A tryptophan on a β-strand marked the site on the target, a PilZ domain-containing protein from Zetaproteobacteria. The site also took in neighbouring strands, a proline-phenylalanine loop and an arginine-rich N-terminal segment. All structures and binding effects described here were computed, not measured.

Target sequence: MSSERRSNGRRALEFPSGSKLSIYSNGHPVNILKVQDISPFGIGLQLDRRLDNGCRISLSYQRGTTAIEVHGTVVWSSVTAAGSDNESAAFRVGIYLQEDQSALNVTLFNAITAG

Starting nanobody (VHH) sequence: QVQLVESGGGLVQAGGSLRLSCAVSGRTSSIYDMGWFRQAPGKEREFVAGIDWSDGTTYVADSAKGRFTISRDNAKNSVYLQMDSLKPEDTALYYCAAIEYYMTDFRRHPKFYQYWGQGTQVTVSS

This is the structural model for those sequences.
């Protein structure tokens, strides 16, 4: 069984030292447990709180003097177990990034991926 | 640009078969995945089947599992949907679509497909 398809279409996530990614819903921060993957069109996250489909969010990336803010909408969500021994709910979300900010979306994508 | 043109729709009796085709042209090297969606009147567009353009792995919606098969012909730059054991509830406008950027678990969501065909009508009579 081959699993290599994903490596060709997905760049590795790389968070440089001193970088921080945050997500906000209605101006309130939500804790990111894991960044699953990203593209210029969307981002997959695991969160500690549920966000409903249609929920608008902002993503804030900071590293040194670099600051990138993009906006998006939750297009799917599901509940999954955390990847640790302790049972703690993890809420997976898929976010569609707002199209009218495509240059910023690409900049964010490049800032947190290797390659 | 990528262009997608569906064909093969039509009227068929319940229990019958159809094969839909999607001709893919333009900058096909940018395609990561292909998929088929359908939309019945008054309903939202729903995922039917998908295929990884590079390695040929296929994915089929539960409602079509065991009845529909997606395949491709790289020489013709074409994707096919073989539909067997058709039911009246399969009646819909069927669309071919393509993803340029793969993301985990986004295949079933039409907003993540960058290219769409015009659709081909499938009507299944009882």

Numbering is sequential along each chain, not by an antibody scheme, and residues are the nanobody's unless labelled as the target's. CDR3 supplied most of the starting interface. Each variant was built on and compared with the template, the best design up to that point.

## Variant 1

Y101I/F106L made two CDR3 aromatics aliphatic. Y101 had rested on target S39, P40 and F41, and F106 on target I43, G44, W76 and G94. The variant was predicted to bind far worse and gave no reliable pose. Lost ring packing at either position may have been responsible.

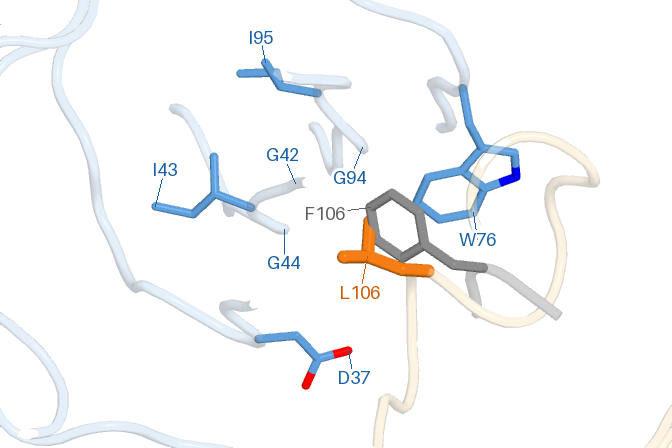
F106L near target I43, G44 and W76, with the old side chain gray, the new one orange and target residues blue. In every panel, a dashed line is a polar contact in that particular model; the discussion ignores those that don't recur across predictions.

## Variant 2

S54Y/Y102P changed two lightly engaged residues: S54 in CDR2 grazed target R5, and Y102 in CDR3 grazed target R5, R6 and G9. Predicted binding was worse, and the pose was uncertain. Proline may have distorted CDR3, or the added tyrosine may have crowded the interface.

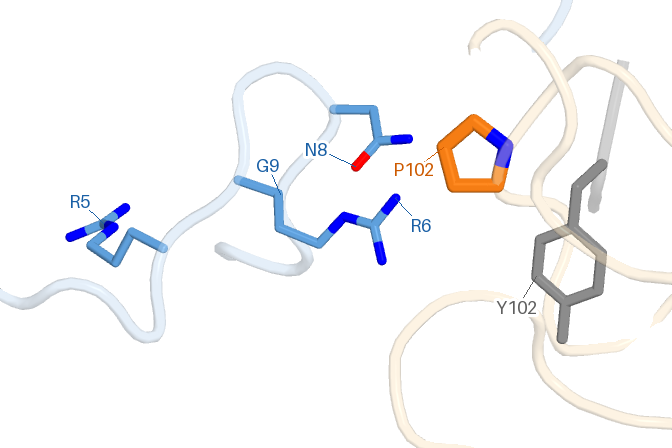
Y102P beside target R5, R6, N8 and G9.

## Variant 3

D33E lengthened a CDR1 acid that had no consistent contact with the target. This variant was predicted to bind better and became the template. E33 formed a salt bridge with target R6, which the extra methylene probably brought within reach in this pose.

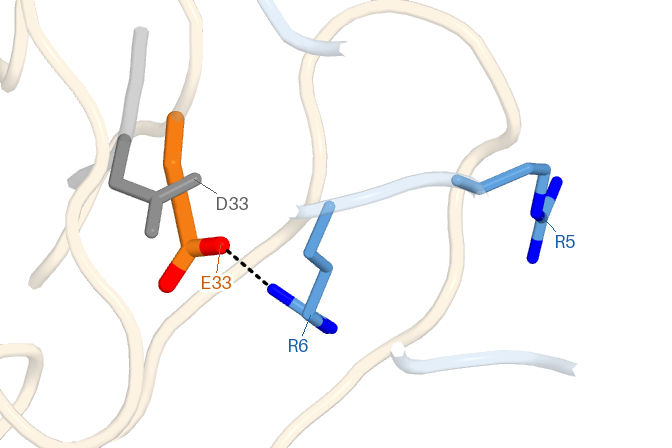
D33E with target R5 and R6.

## Variant 4

S29W/Y59Q/D105M altered one residue in each CDR. S29 and Y59 only brushed target R10 and R6, respectively, whereas D105 lay against target W76 and formed a salt bridge with target R92. The variant was predicted to bind much worse and could not be placed reliably. Losing that charge pair was a plausible cause, though no swap was isolated.

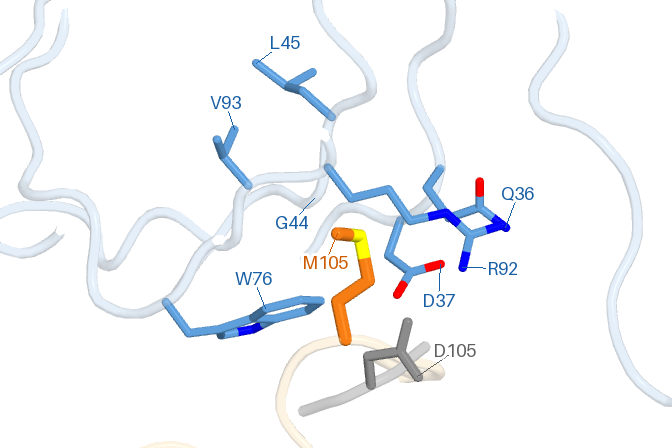
D105M near target Q36, D37, W76 and R92.

## Variant 5

Y32D/Y102D turned two tyrosines into acids. Y32 in CDR1 had touched target G9, and Y102 now packed against and hydrogen-bonded to target R6. The pair was predicted to bind worse, with no dependable pose. Simply adding negative charge near the arginines seemed insufficient to replace the tyrosine contacts.

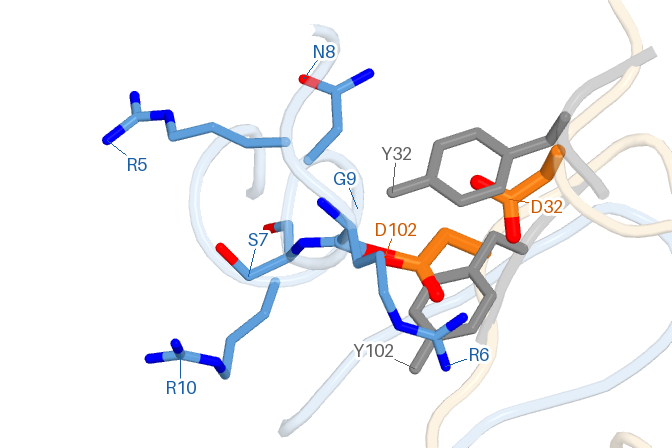
Y32D/Y102D along target residues R5 to R10.

## Variant 6

Y102E/F106N replaced the tyrosine on target R6 and the phenylalanine on target G44, W76 and G94. It was predicted to bind better, and both swaps were carried forward.

The pose shifted. E102 lay against target R10, while N106 hydrogen-bonded to target D37 and W76. T104 gained a hydrogen bond to the backbone of target Q36, and the D105 backbone gained one to target D37. H109 reached target V75, although M103 lost its packing on target I38, G42 and I43. The new polar network probably outweighed the lost packing, but this comparison did not separate the swaps.

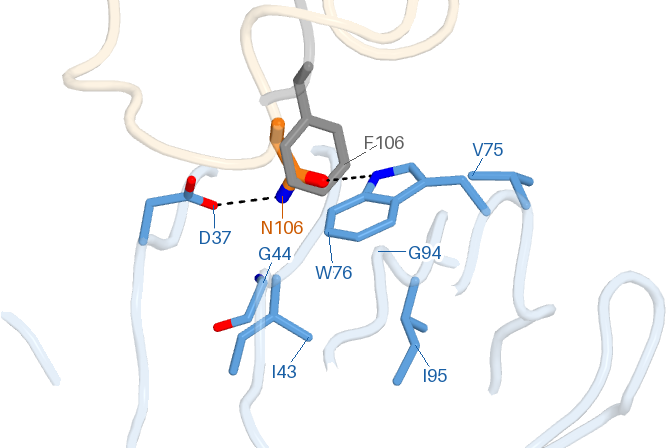
F106N among target D37, I43, G44 and W76.

## Variant 7

Y101I alone removed the ring that covered target S39, P40, F41 and the helix residue F109. Predicted binding was far worse, and no trustworthy pose emerged. A smaller, branched side chain probably could not span this patch as the flat tyrosine did.

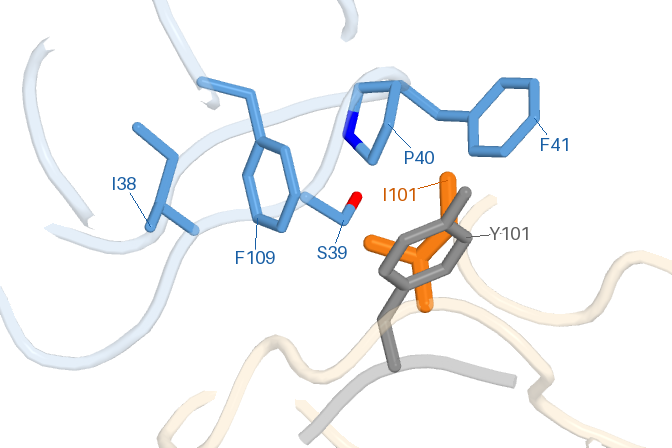
Y101I laid onto the template's pose, near target S39, P40, F41 and F109.

## Variant 8

D52E/N106R lengthened the CDR2 acid paired with target R10 and replaced the asparagine bonded to target D37 and W76. The variant was predicted to bind far worse, and its placement was uncertain. Arginine may have been too long for the asparagine's niche, though the longer acid could also have contributed.

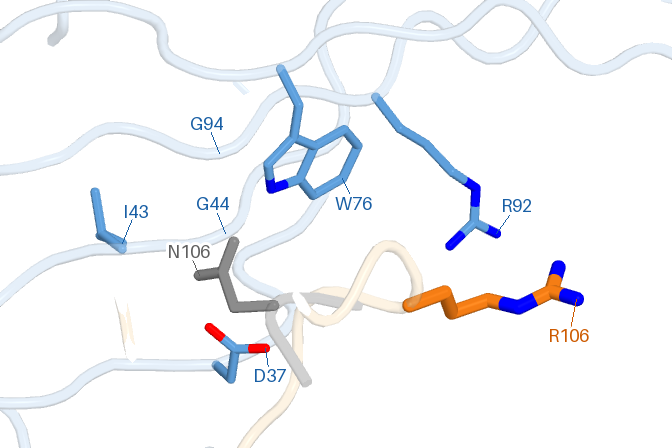
N106R laid onto the template's pose, near target D37, W76 and R92.

## Variant 9

S29D/D52T added an acid where S29 had no stable contact and removed the one that formed a salt bridge with target R10. The prediction was for much worse binding, without a reliable pose. A new charge in CDR1 apparently could not stand in for a well-placed one in CDR2.

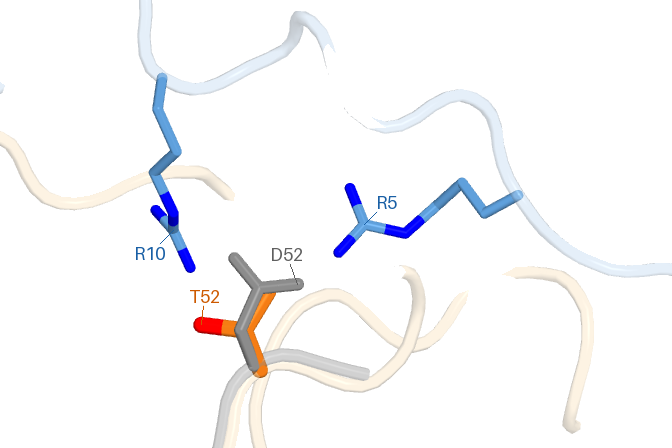
D52T laid onto the template's pose, with target R5 and R10.

## Variant 10

S54N/D105W/F112T changed three contacting residues. S54 touched target R5, and D105 engaged target Q36, D37, W76 and R92. F112, late in CDR3, sat among target F41, G42, V75, I95 and Y96. This variant was predicted to bind far worse and had no clear pose. Losing either the D105 salt bridge or the F112 packing could have accounted for this.

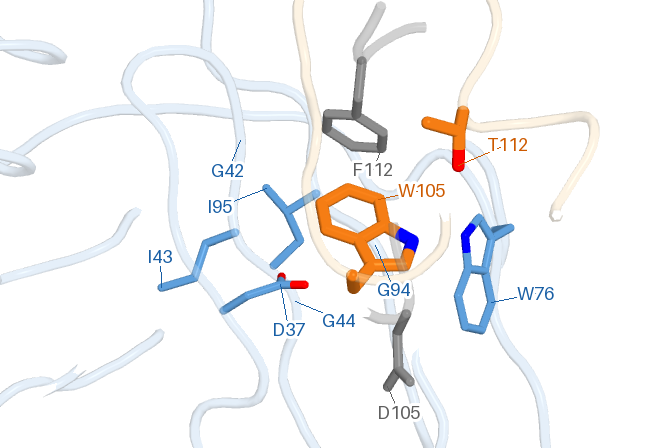
D105W/F112T near target D37, G42, W76 and I95.

## Variant 11

E33D/S54V/I99L restored the original aspartate where E33 now paired with target R10, replaced the serine on target R5, and changed a CDR3 isoleucine with no lasting target contact. It was predicted to bind far better and became the template.

D33 kept the salt bridge to target R10, so the longer acid seemed unnecessary in this pose. V54 packed against target R6, which also gained salt bridges from D52 and E102. Valine may have helped to hold that arginine near the acids. L99 made no steady contact, but an indirect effect remained possible, and no single swap could be credited.

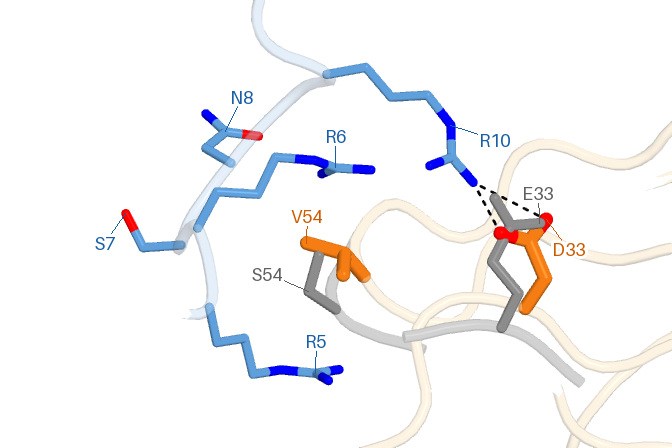
E33D/S54V with target R5, R6 and R10.

## Variant 12

E102Y/N106F brought back two starting aromatics. E102 had paired with target R6, touched target R10 and bonded to the backbone of target R11. N106 had hydrogen-bonded to target D37, W76 and the I43 backbone. Binding was predicted to be far worse.

Both rings found packing, Y102 on target G9 and R10, and F106 on target D37, I43, G44 and G94, but neither kept the polar bonds. The salt bridges from D33 to target R10 and from D52 to target R6 disappeared, and D105 came close to the like-charged target D37. Packing apparently did not repay these costs.

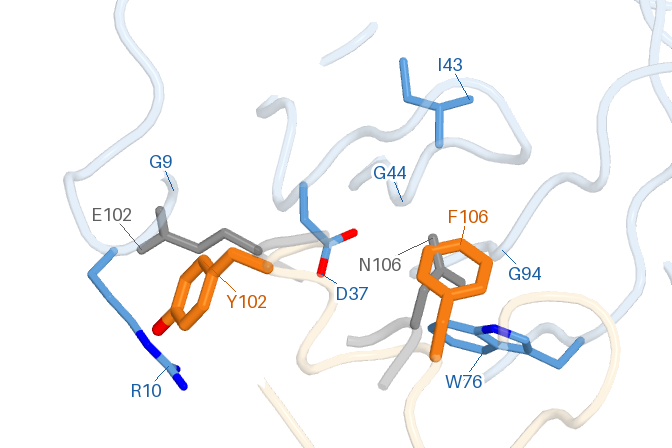
E102Y/N106F near target G9, R10, D37 and W76.

## Variant 13

D52E added one methylene to the acid that bridged target R6 and R10. The variant was predicted to bind worse. E52 held only target R10, and V54 and E102 also lost target R6. Since the charge was unchanged, the shorter side chain probably fitted this cluster better.

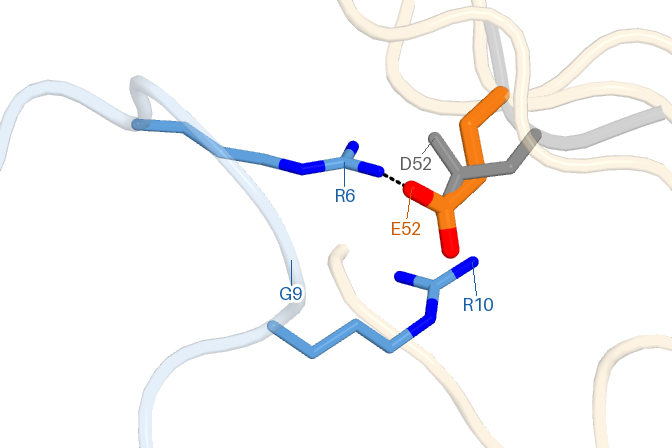
D52E with target R6, G9 and R10.

## Variant 14

N106F, on its own, removed the amide from a residue bonded to target D37, W76 and I43. This single swap was predicted to make binding far worse. The pose shifted, and F106 packed against target D37, I43, G44, W76 and G94 without hydrogen bonds. D105 approached target D37, while D33 and D52 lost their salt bridges. The asparagine thus seemed to support an alignment that also served distant contacts.

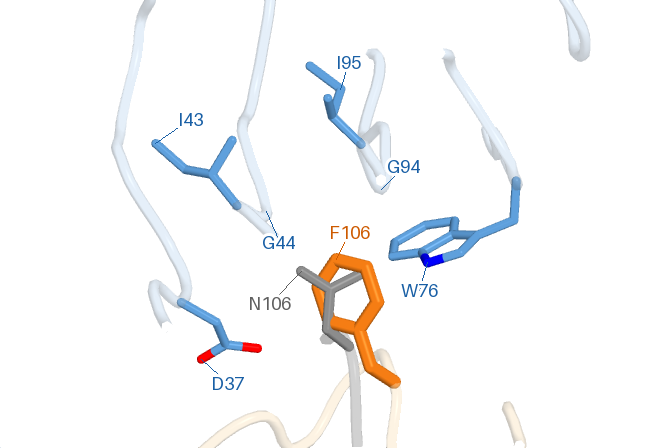
N106F among target D37, I43, G44, W76 and G94.

## Variant 15

F112Q put a polar amide in place of the ring nestled among target F41, G42, V75, I95 and Y96. It was predicted to bind much worse, and no convincing pose remained. Glutamine was probably a poor match for this largely hydrophobic patch.

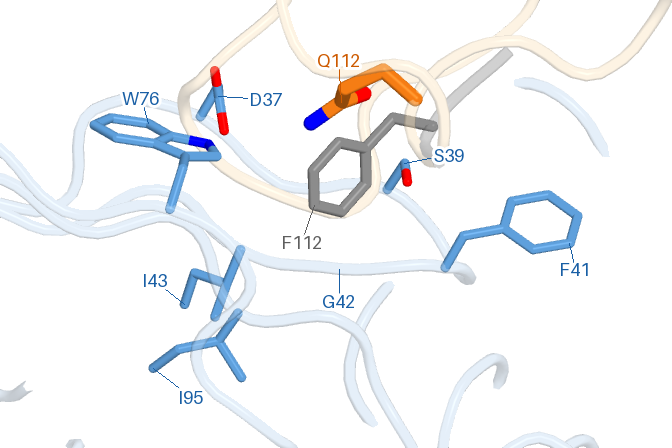
F112Q laid onto the template's pose, near target F41, G42 and I95.

## Variant 16

E102Y/N106L replaced the acid engaging target R6, R10 and R11, and exchanged the asparagine on target D37, I43 and W76 for a nonpolar residue of similar shape. The variant was predicted to bind far worse.

Y102 lay on target G9 and R10, and D52 lost target R6. L106 kept the backbone hydrogen bond to target D37, but its side chain could only pack, and D105 again neared that acid. This suggested that shape could not substitute for the amide, although E102Y may have shared the cost.

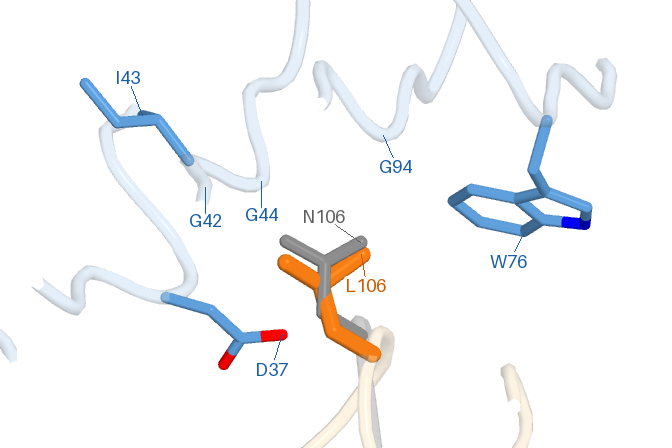
N106L near target D37, I43, G44 and W76.

## Variant 17

Y32R/Y101L replaced one tyrosine bonded to the backbone of target E4 and another covering target S39, P40, F41 and F109. Predicted binding was far worse, with no reliable pose to inspect. Leucine, like isoleucine, may have covered that patch poorly, and R32 may have been repelled by the target's arginines.

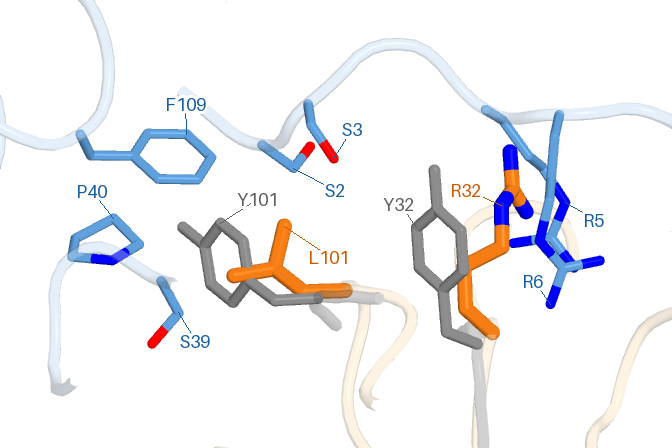
Y32R/Y101L laid onto the template's pose, near target R5, R6, S39, P40 and F109.

## The final design and what the target favored

The best design was variant 11, which was predicted to bind far better than the start and had a confidently modelled interface. Its net changes were S54V/I99L/Y102E/F106N, since position 33 had returned to aspartate.

Final sequence: QVQLVESGGGLVQAGGSLRLSCAVSGRTSSIYDMGWFRQAPGKEREFVAGIDWVDGTTYVADSAKGRFTISRDNAKNSVYLQMDSLKPEDTALYYCAALEYEMTDNRRHPKFYQYWGQGTQVTVSS

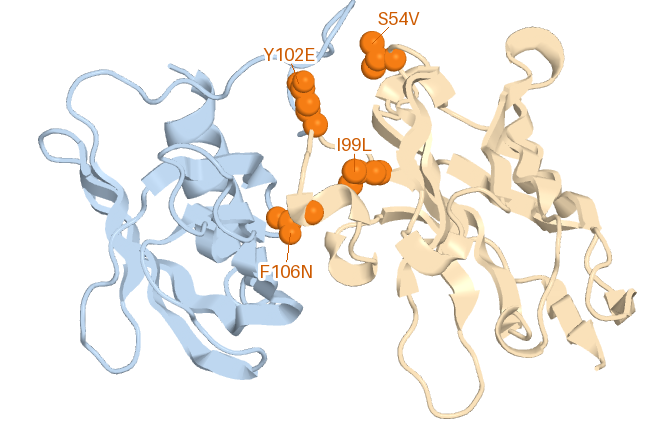
The final complex, with the target pale blue, the nanobody pale orange and the side chains that differ from the start as orange spheres.

The predictions favored a polar centre in CDR3 with aromatic packing on either side. Position 106 did best as asparagine, hydrogen-bonding to target D37, W76 and the I43 backbone. Beside it, T104 and D105 bonded to the target's Q36-D37 strand, and D105 paired with target R92, though neither was tested alone. Tyrosine was favored at 101, over target P40, F41 and F109, and phenylalanine at 112, against target F41, V75, I95 and Y96.

Around target R6 and R10, the predictions favored precisely placed acids: aspartate at 52, supported by D33, E102 and the small hydrophobic V54, whose separate contributions in the final pose were unresolved. They argued against removing the rings at 101 or 112, lengthening the acid at 52, or putting a hydrophobic residue at 106 once the polar network had formed. Combined swaps gave less direct evidence against removing the acids at 52, 102 or 105, replacing Y32, or placing arginine at 106.